Binder design against a DUF3847 domain-containing protein

The target was a DUF3847 domain-containing protein from Anaerotruncus.

Target sequence: MPLNDLIASYQQTITALQKRREELRRRTRLVRGKAYLDLLRRIDTLAAEERDTLEALRLLSRCKRWN

Starting minibinder: MSEELSEDVKKKLKDLEEELESFREAVKKGNPTDVTMAAEAIIDIFEELAEELSKDVKDYFLMQLVENLEIFRRKRKKRRREEEEEE

All structures and effects on binding were computed rather than measured, with each outcome reflecting how a structure prediction model rated the interface.

The first change, E70V, replaced a glutamate in binder helix 3 that rested against target M1 and L6. Predicted affinity decreased. Valine still touched target L6 but not M1, perhaps because the short, branched side chain lacked the reach.

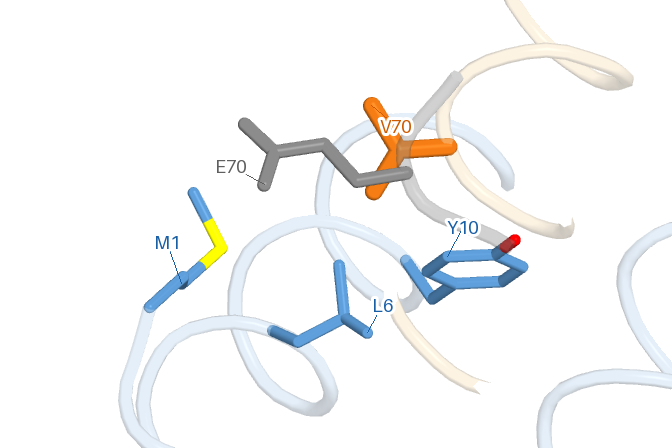
E70V near target M1, L6 and Y10, with the old side chain gray, the new one orange and target residues blue. These views use one predicted model apiece and draw its polar contacts as dashes; the text goes by what most predictions agree on, which may be fewer bonds.

L69G removed a neighboring leucine that touched target L60 and hydrogen-bonded through its backbone to target Y10. The variant scored below the starting design. The backbone bond survived, but the hydrophobic contact vanished, and flexible glycine may also have loosened the helix.

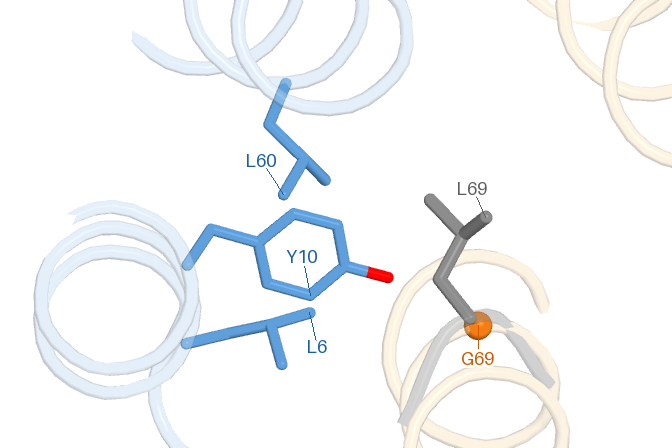
L69G with target L6, Y10 and L60.

Further along helix 3, R76H replaced an arginine that lay against target E49 and formed a salt bridge with target D52. The modelled interface deteriorated. Histidine made only a hydrogen bond to D52, and the binder shifted, suggesting that this acidic patch suited a long, positively charged side chain.

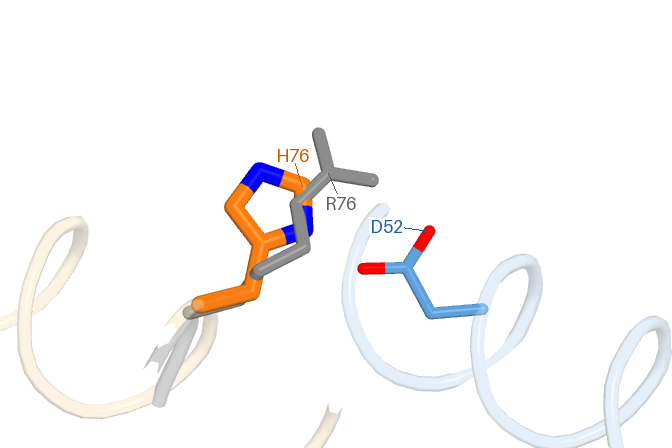
R76H with target D52, the old binder overlaid on the new pose.

In binder helix 2, E40F changed a glutamate that touched target L59 and paired with target R62, while sitting near the like charge of target E55. It came out behind in the prediction. Phenylalanine kept only the L59 contact, so losing the salt bridge probably outweighed any relief from repulsion.

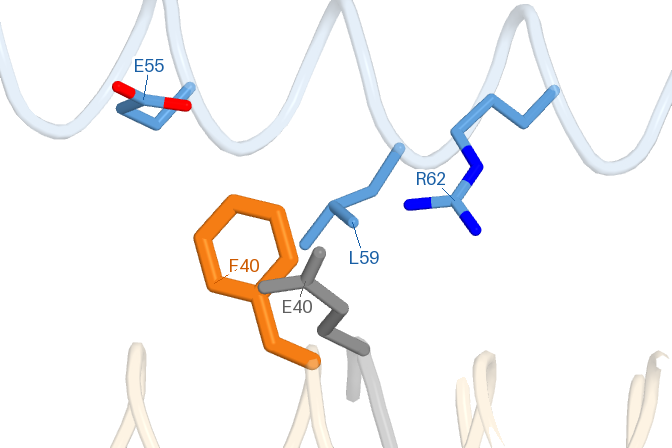
E40F with target E55, L59 and R62.

T36S removed a methyl group from a helix 2 threonine that leaned on target E55. Predicted affinity increased, making this the best design so far. Serine kept the contact and added a hydrogen bond to E55, possibly because its hydroxyl could orient more freely. Elsewhere, binder E70 replaced the backbone of binder L69 as a hydrogen-bond partner of target Y10.

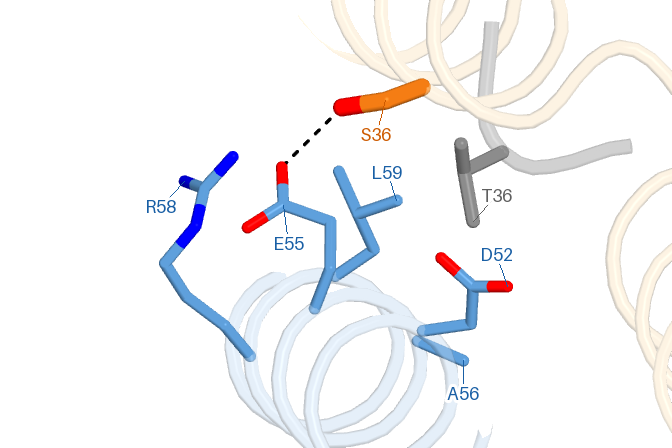
T36S with target D52, E55, A56, R58 and L59.

With T36S retained, F46V shrank a helix 2 residue that lay against target W66. The modelled interface improved greatly, and the change was carried forward. Valine still touched W66, while binder P32 gained contact with target D52 and binder A39 left target L59. A compact side chain may have fitted better beside the bulky tryptophan, though the contacts alone did not explain so large a gain.

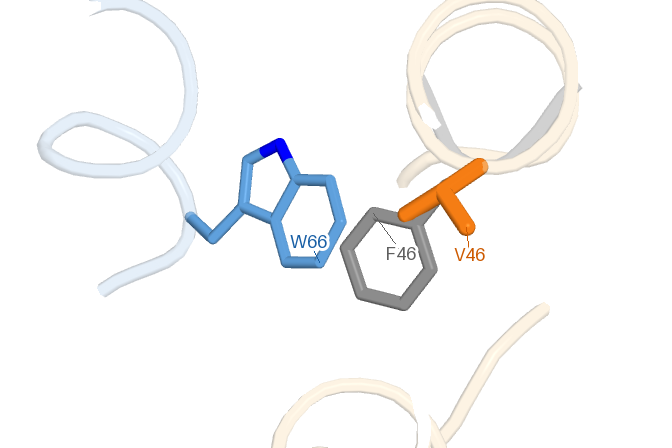
F46V with target W66.

R73Q replaced a helix 3 arginine that hydrogen-bonded to target S9 and T13 and rested on target Y10. The variant scored about level with the best design so far and was not kept. Glutamine preserved these contacts and added a hydrogen bond to the S9 backbone, suggesting that the positive charge was dispensable.

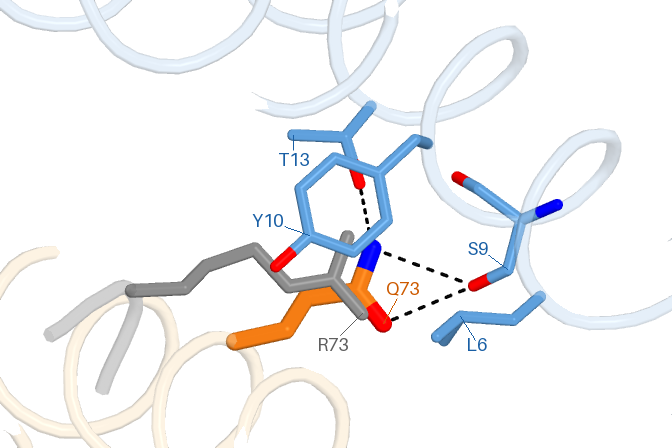
R73Q with target L6, S9, Y10 and T13.

The next variant combined E51L, at a loop position with no stable target contact, and F61W, at a helix 3 position that grazed target W66. Predicted affinity decreased sharply. The binder could not be placed reliably, so there were no new contacts to interpret. Crowding near W66 or a disturbed loop could have been responsible, but neither change was tested alone.

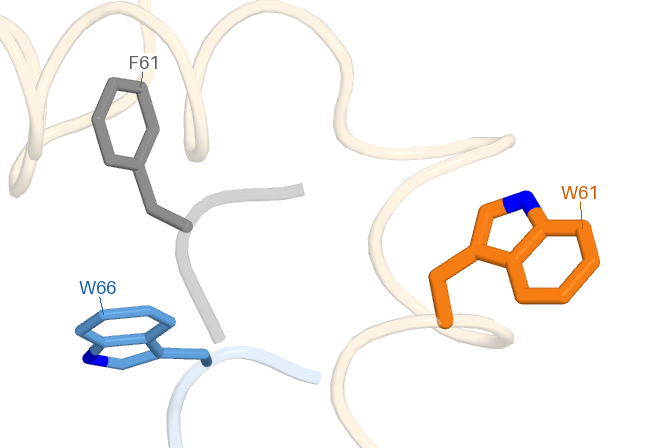
F61W with target W66, the variant overlaid on the earlier design's pose.

I43L and V46F were tried together in helix 2, where the isoleucine nestled among target L59, R62, C63 and W66 and the valine touched W66. The pair came out far behind in the prediction. Leucine retained only R62, while phenylalanine still met W66. Reversing the earlier F46V probably hurt, and leucine's different branching may have added to the cost.

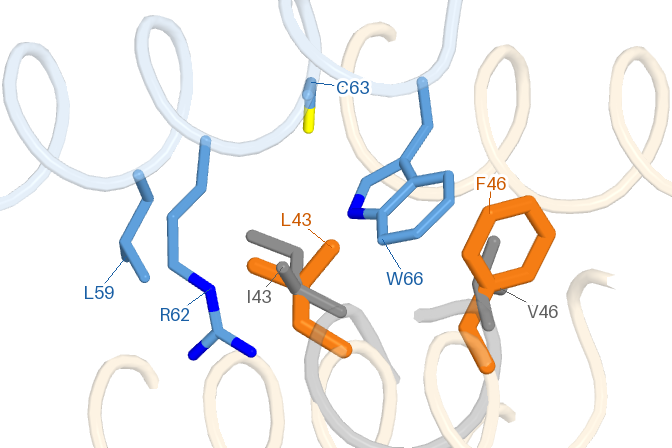
I43L and V46F with target L59, R62, C63 and W66.

R73L and E86L changed the helix 3 arginine that contacted target S9, Y10 and T13, along with a glutamate that had no lasting target partner. The modelled interface improved, and both joined T36S and F46V in the best design so far. Binder L73 gave up the hydrogen bonds and lay against target Y10 and D52, while binder L86 remained unengaged. Binder A39 and V66 also gained contacts with target L59 and L60, respectively. Better nonpolar packing was a plausible cause, but the credit could not be assigned to either change.

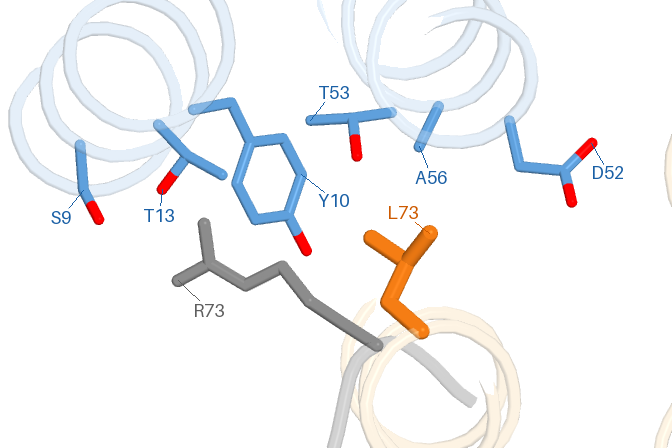
R73L with target S9, Y10, T13, D52, T53 and A56.

L65V shortened a helix 3 leucine that touched target W66. Predicted affinity decreased. Valine only brushed target L60, and binder V66 lost its own contact with that residue, so the smaller side chain probably left this hydrophobic region underfilled.

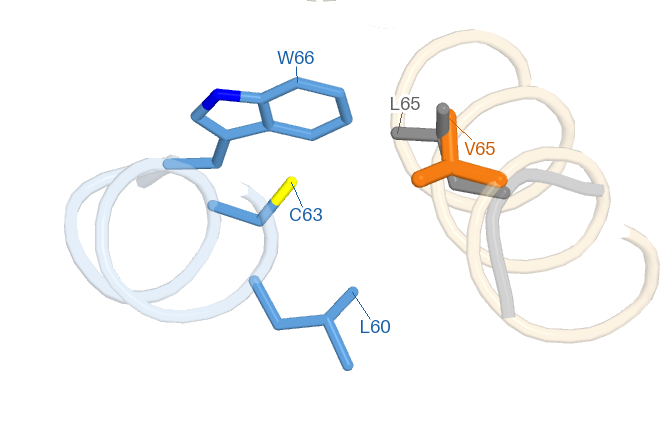
L65V with target L60, C63 and W66.

L65F enlarged that same leucine beside target W66, and was paired with F72Y, at a helix 3 residue resting on target D52. This variant scored below the best design so far. Binder F65 met target L59, L60 and C63 instead of W66, binder I43 also lost W66, and the tyrosine scarcely reached D52. Both replacements at position 65 thus gave up W66, a possible common cause, although F72Y may have contributed here.

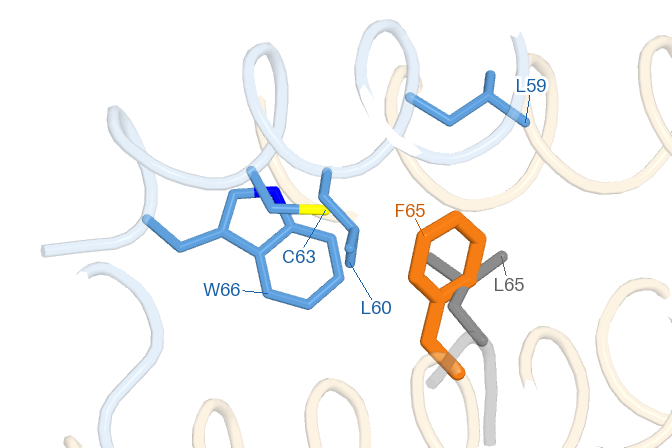
L65F with target L59, L60, C63 and W66.

Near the end of helix 3, E85L replaced a glutamate with no consistent target contact. Predicted affinity was essentially unchanged, and the change was dropped. Leucine found no partner either, which probably explained the indifference, despite new salt bridges elsewhere.

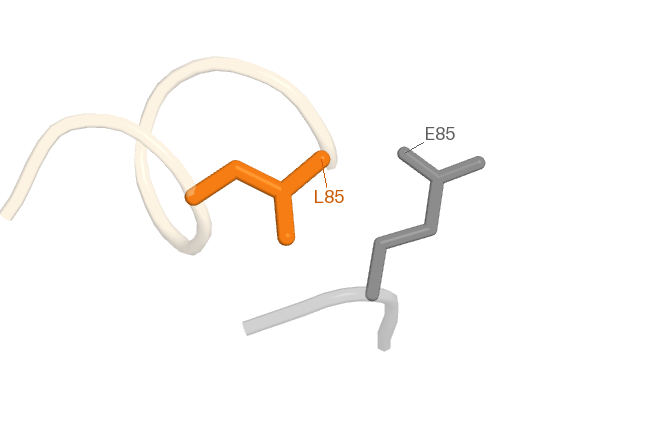
E85L, the old binder overlaid on the new pose, with no target residue close enough to draw.

E84K reversed the charge of the adjacent glutamate, which lightly touched target R20 and R42. It came out about even in the prediction and was not retained. Lysine sat near the like charge of R42, a repulsion that may have been weak or offset by a new salt bridge between binder K77 and target E49.

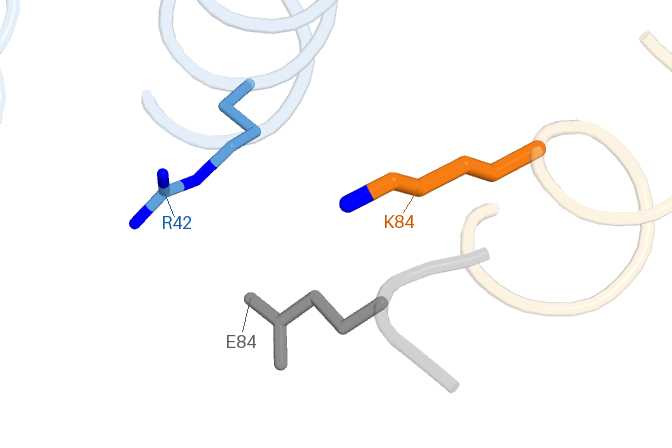
E84K with target R42, the old binder overlaid on the new pose.

E84D instead shortened that glutamate, keeping a negative charge near target R20 and R42. The modelled interface was about as good as before, and glutamate stayed. Aspartate formed a salt bridge with R42, but with neither charge making a difference, this position seemed to contribute little.

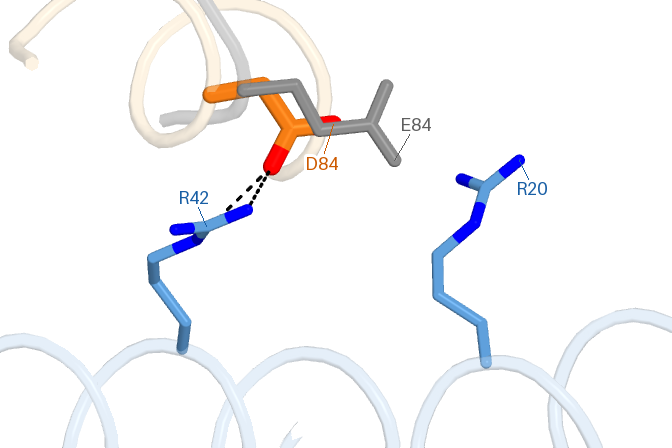
E84D with target R20 and R42.

E40T and R80W altered both contacting helices. The glutamate had touched target L59 and paired with target R58 and R62, close to target E55, while the arginine lay along target L17 and L46 and paired with target E49. Predicted affinity held roughly steady, and neither change was kept. Threonine only skimmed L59 and R62, and tryptophan covered target A16, L17 and L46. Added hydrophobic contact may have balanced the lost salt bridges.

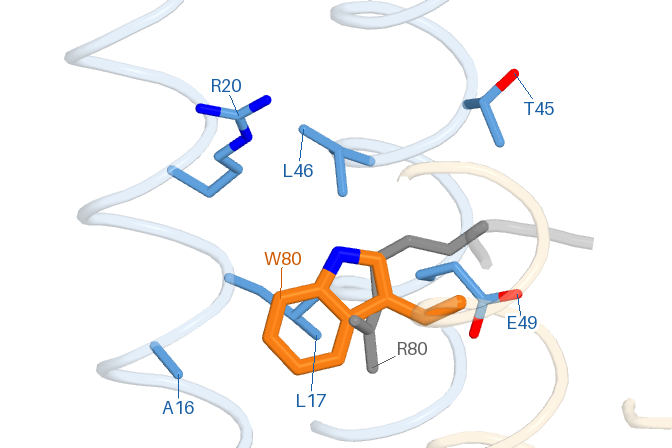
R80W with target A16, L17, R20, T45, L46 and E49.

A39M and I43D replaced a helix 2 alanine touching target L59 and the isoleucine among target L59, R62, C63 and W66. The modelled interface deteriorated severely. Methionine kept L59, while aspartate formed salt bridges with target R62 and R65 and a hydrogen bond to W66, but lost L59 and C63. Those polar bonds probably could not repay the cost of putting a charge into a largely hydrophobic site, though A39M may have shared the blame.

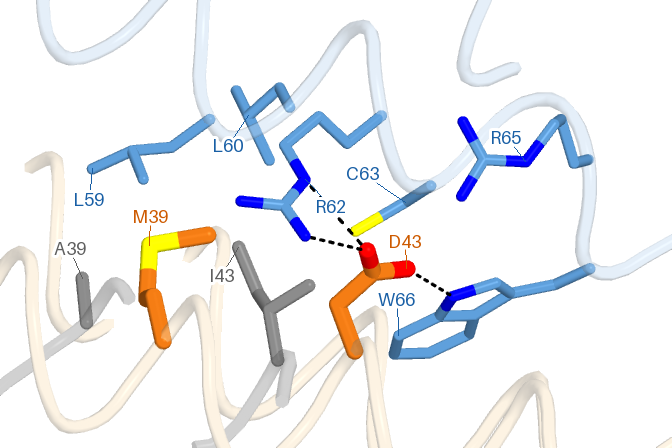
I43D and A39M with target L59, L60, R62, C63, R65 and W66.

P32N changed a helix 2 proline in faint contact with target D52. The variant scored on a par with the best design so far and was set aside. Asparagine made equally faint contact, suggesting a peripheral position.

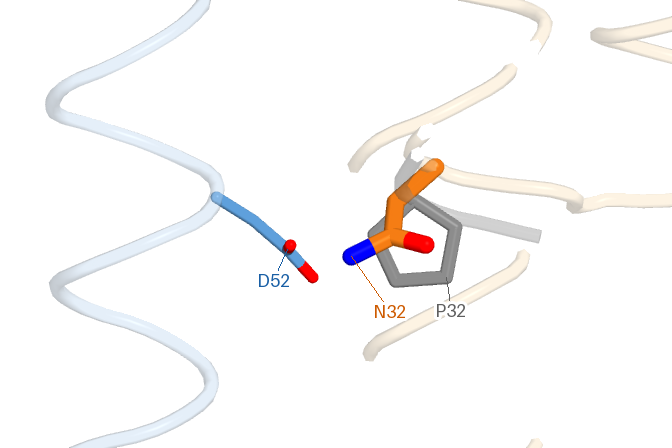
P32N with target D52.

V46Y and E70L replaced the valine against target W66 and the glutamate that touched and hydrogen-bonded to target Y10. Predicted affinity decreased steeply. Each new residue still touched its partner, but the hydrogen bond was gone, and binder L65 and V66 lost target W66 and L60, respectively. Either change could have hurt, since both an aromatic ring at binder position 46 and a nonpolar residue at 70 had fared worse earlier.

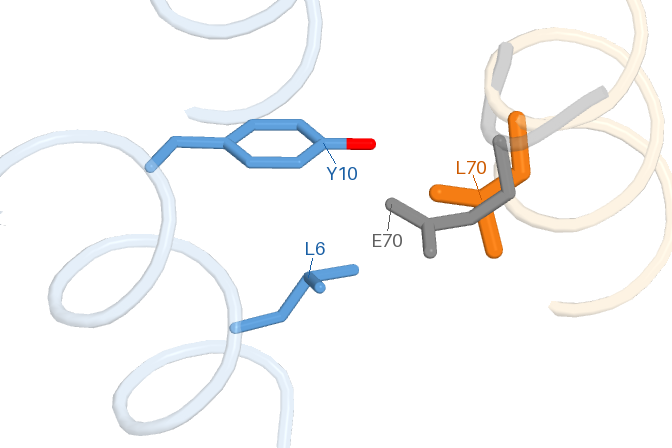
E70L with target L6 and Y10.

The best design overall carried T36S, F46V, R73L and E86L. It scored far above the starting design, and its interface was predicted with confidence.

Final sequence: MSEELSEDVKKKLKDLEEELESFREAVKKGNPTDVSMAAEAIIDIVEELAEELSKDVKDYFLMQLVENLEIFLRKRKKRRREEEELE

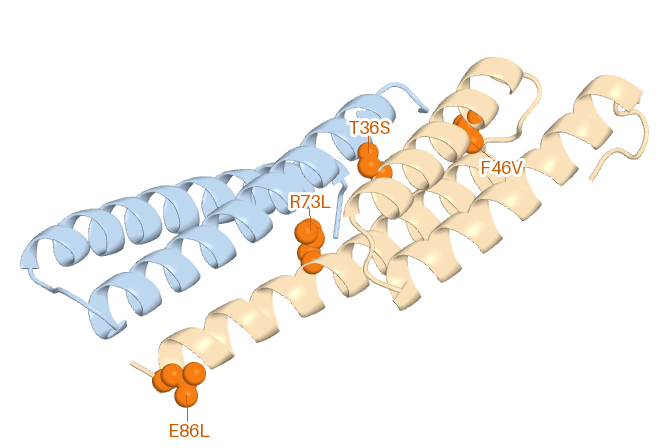
The final complex, with the target pale blue, the binder pale orange and side chains that differ from the start as orange spheres.

The predictions favored a binder whose helices 2 and 3 fitted closely around target L59, L60, C63 and W66. On the binder, that meant a compact valine at 46, the clearest single gain, along with leucines at 65 and 69 and probably isoleucine at 43. Around this core, they favored serine at 36 and glutamate at 70 for hydrogen bonds to target E55 and Y10, respectively, and arginine at 76 for target D52. Glutamate at 40 suited target R58 and R62, although threonine was tolerated alongside R80W. Leucine at 73 appeared to suit target Y10, but was tested only with E86L.

The changes to avoid, by these predictions, were shrinking binder L65 or L69, placing phenylalanine at 40 or histidine at 76, and making position 70 nonpolar. Aromatic rings at 46 and a charge at 43 also looked unfavorable, with tyrosine and aspartate judged only in paired changes. Binder positions 32, 84 and 85 accepted the substitutions tried with little predicted effect.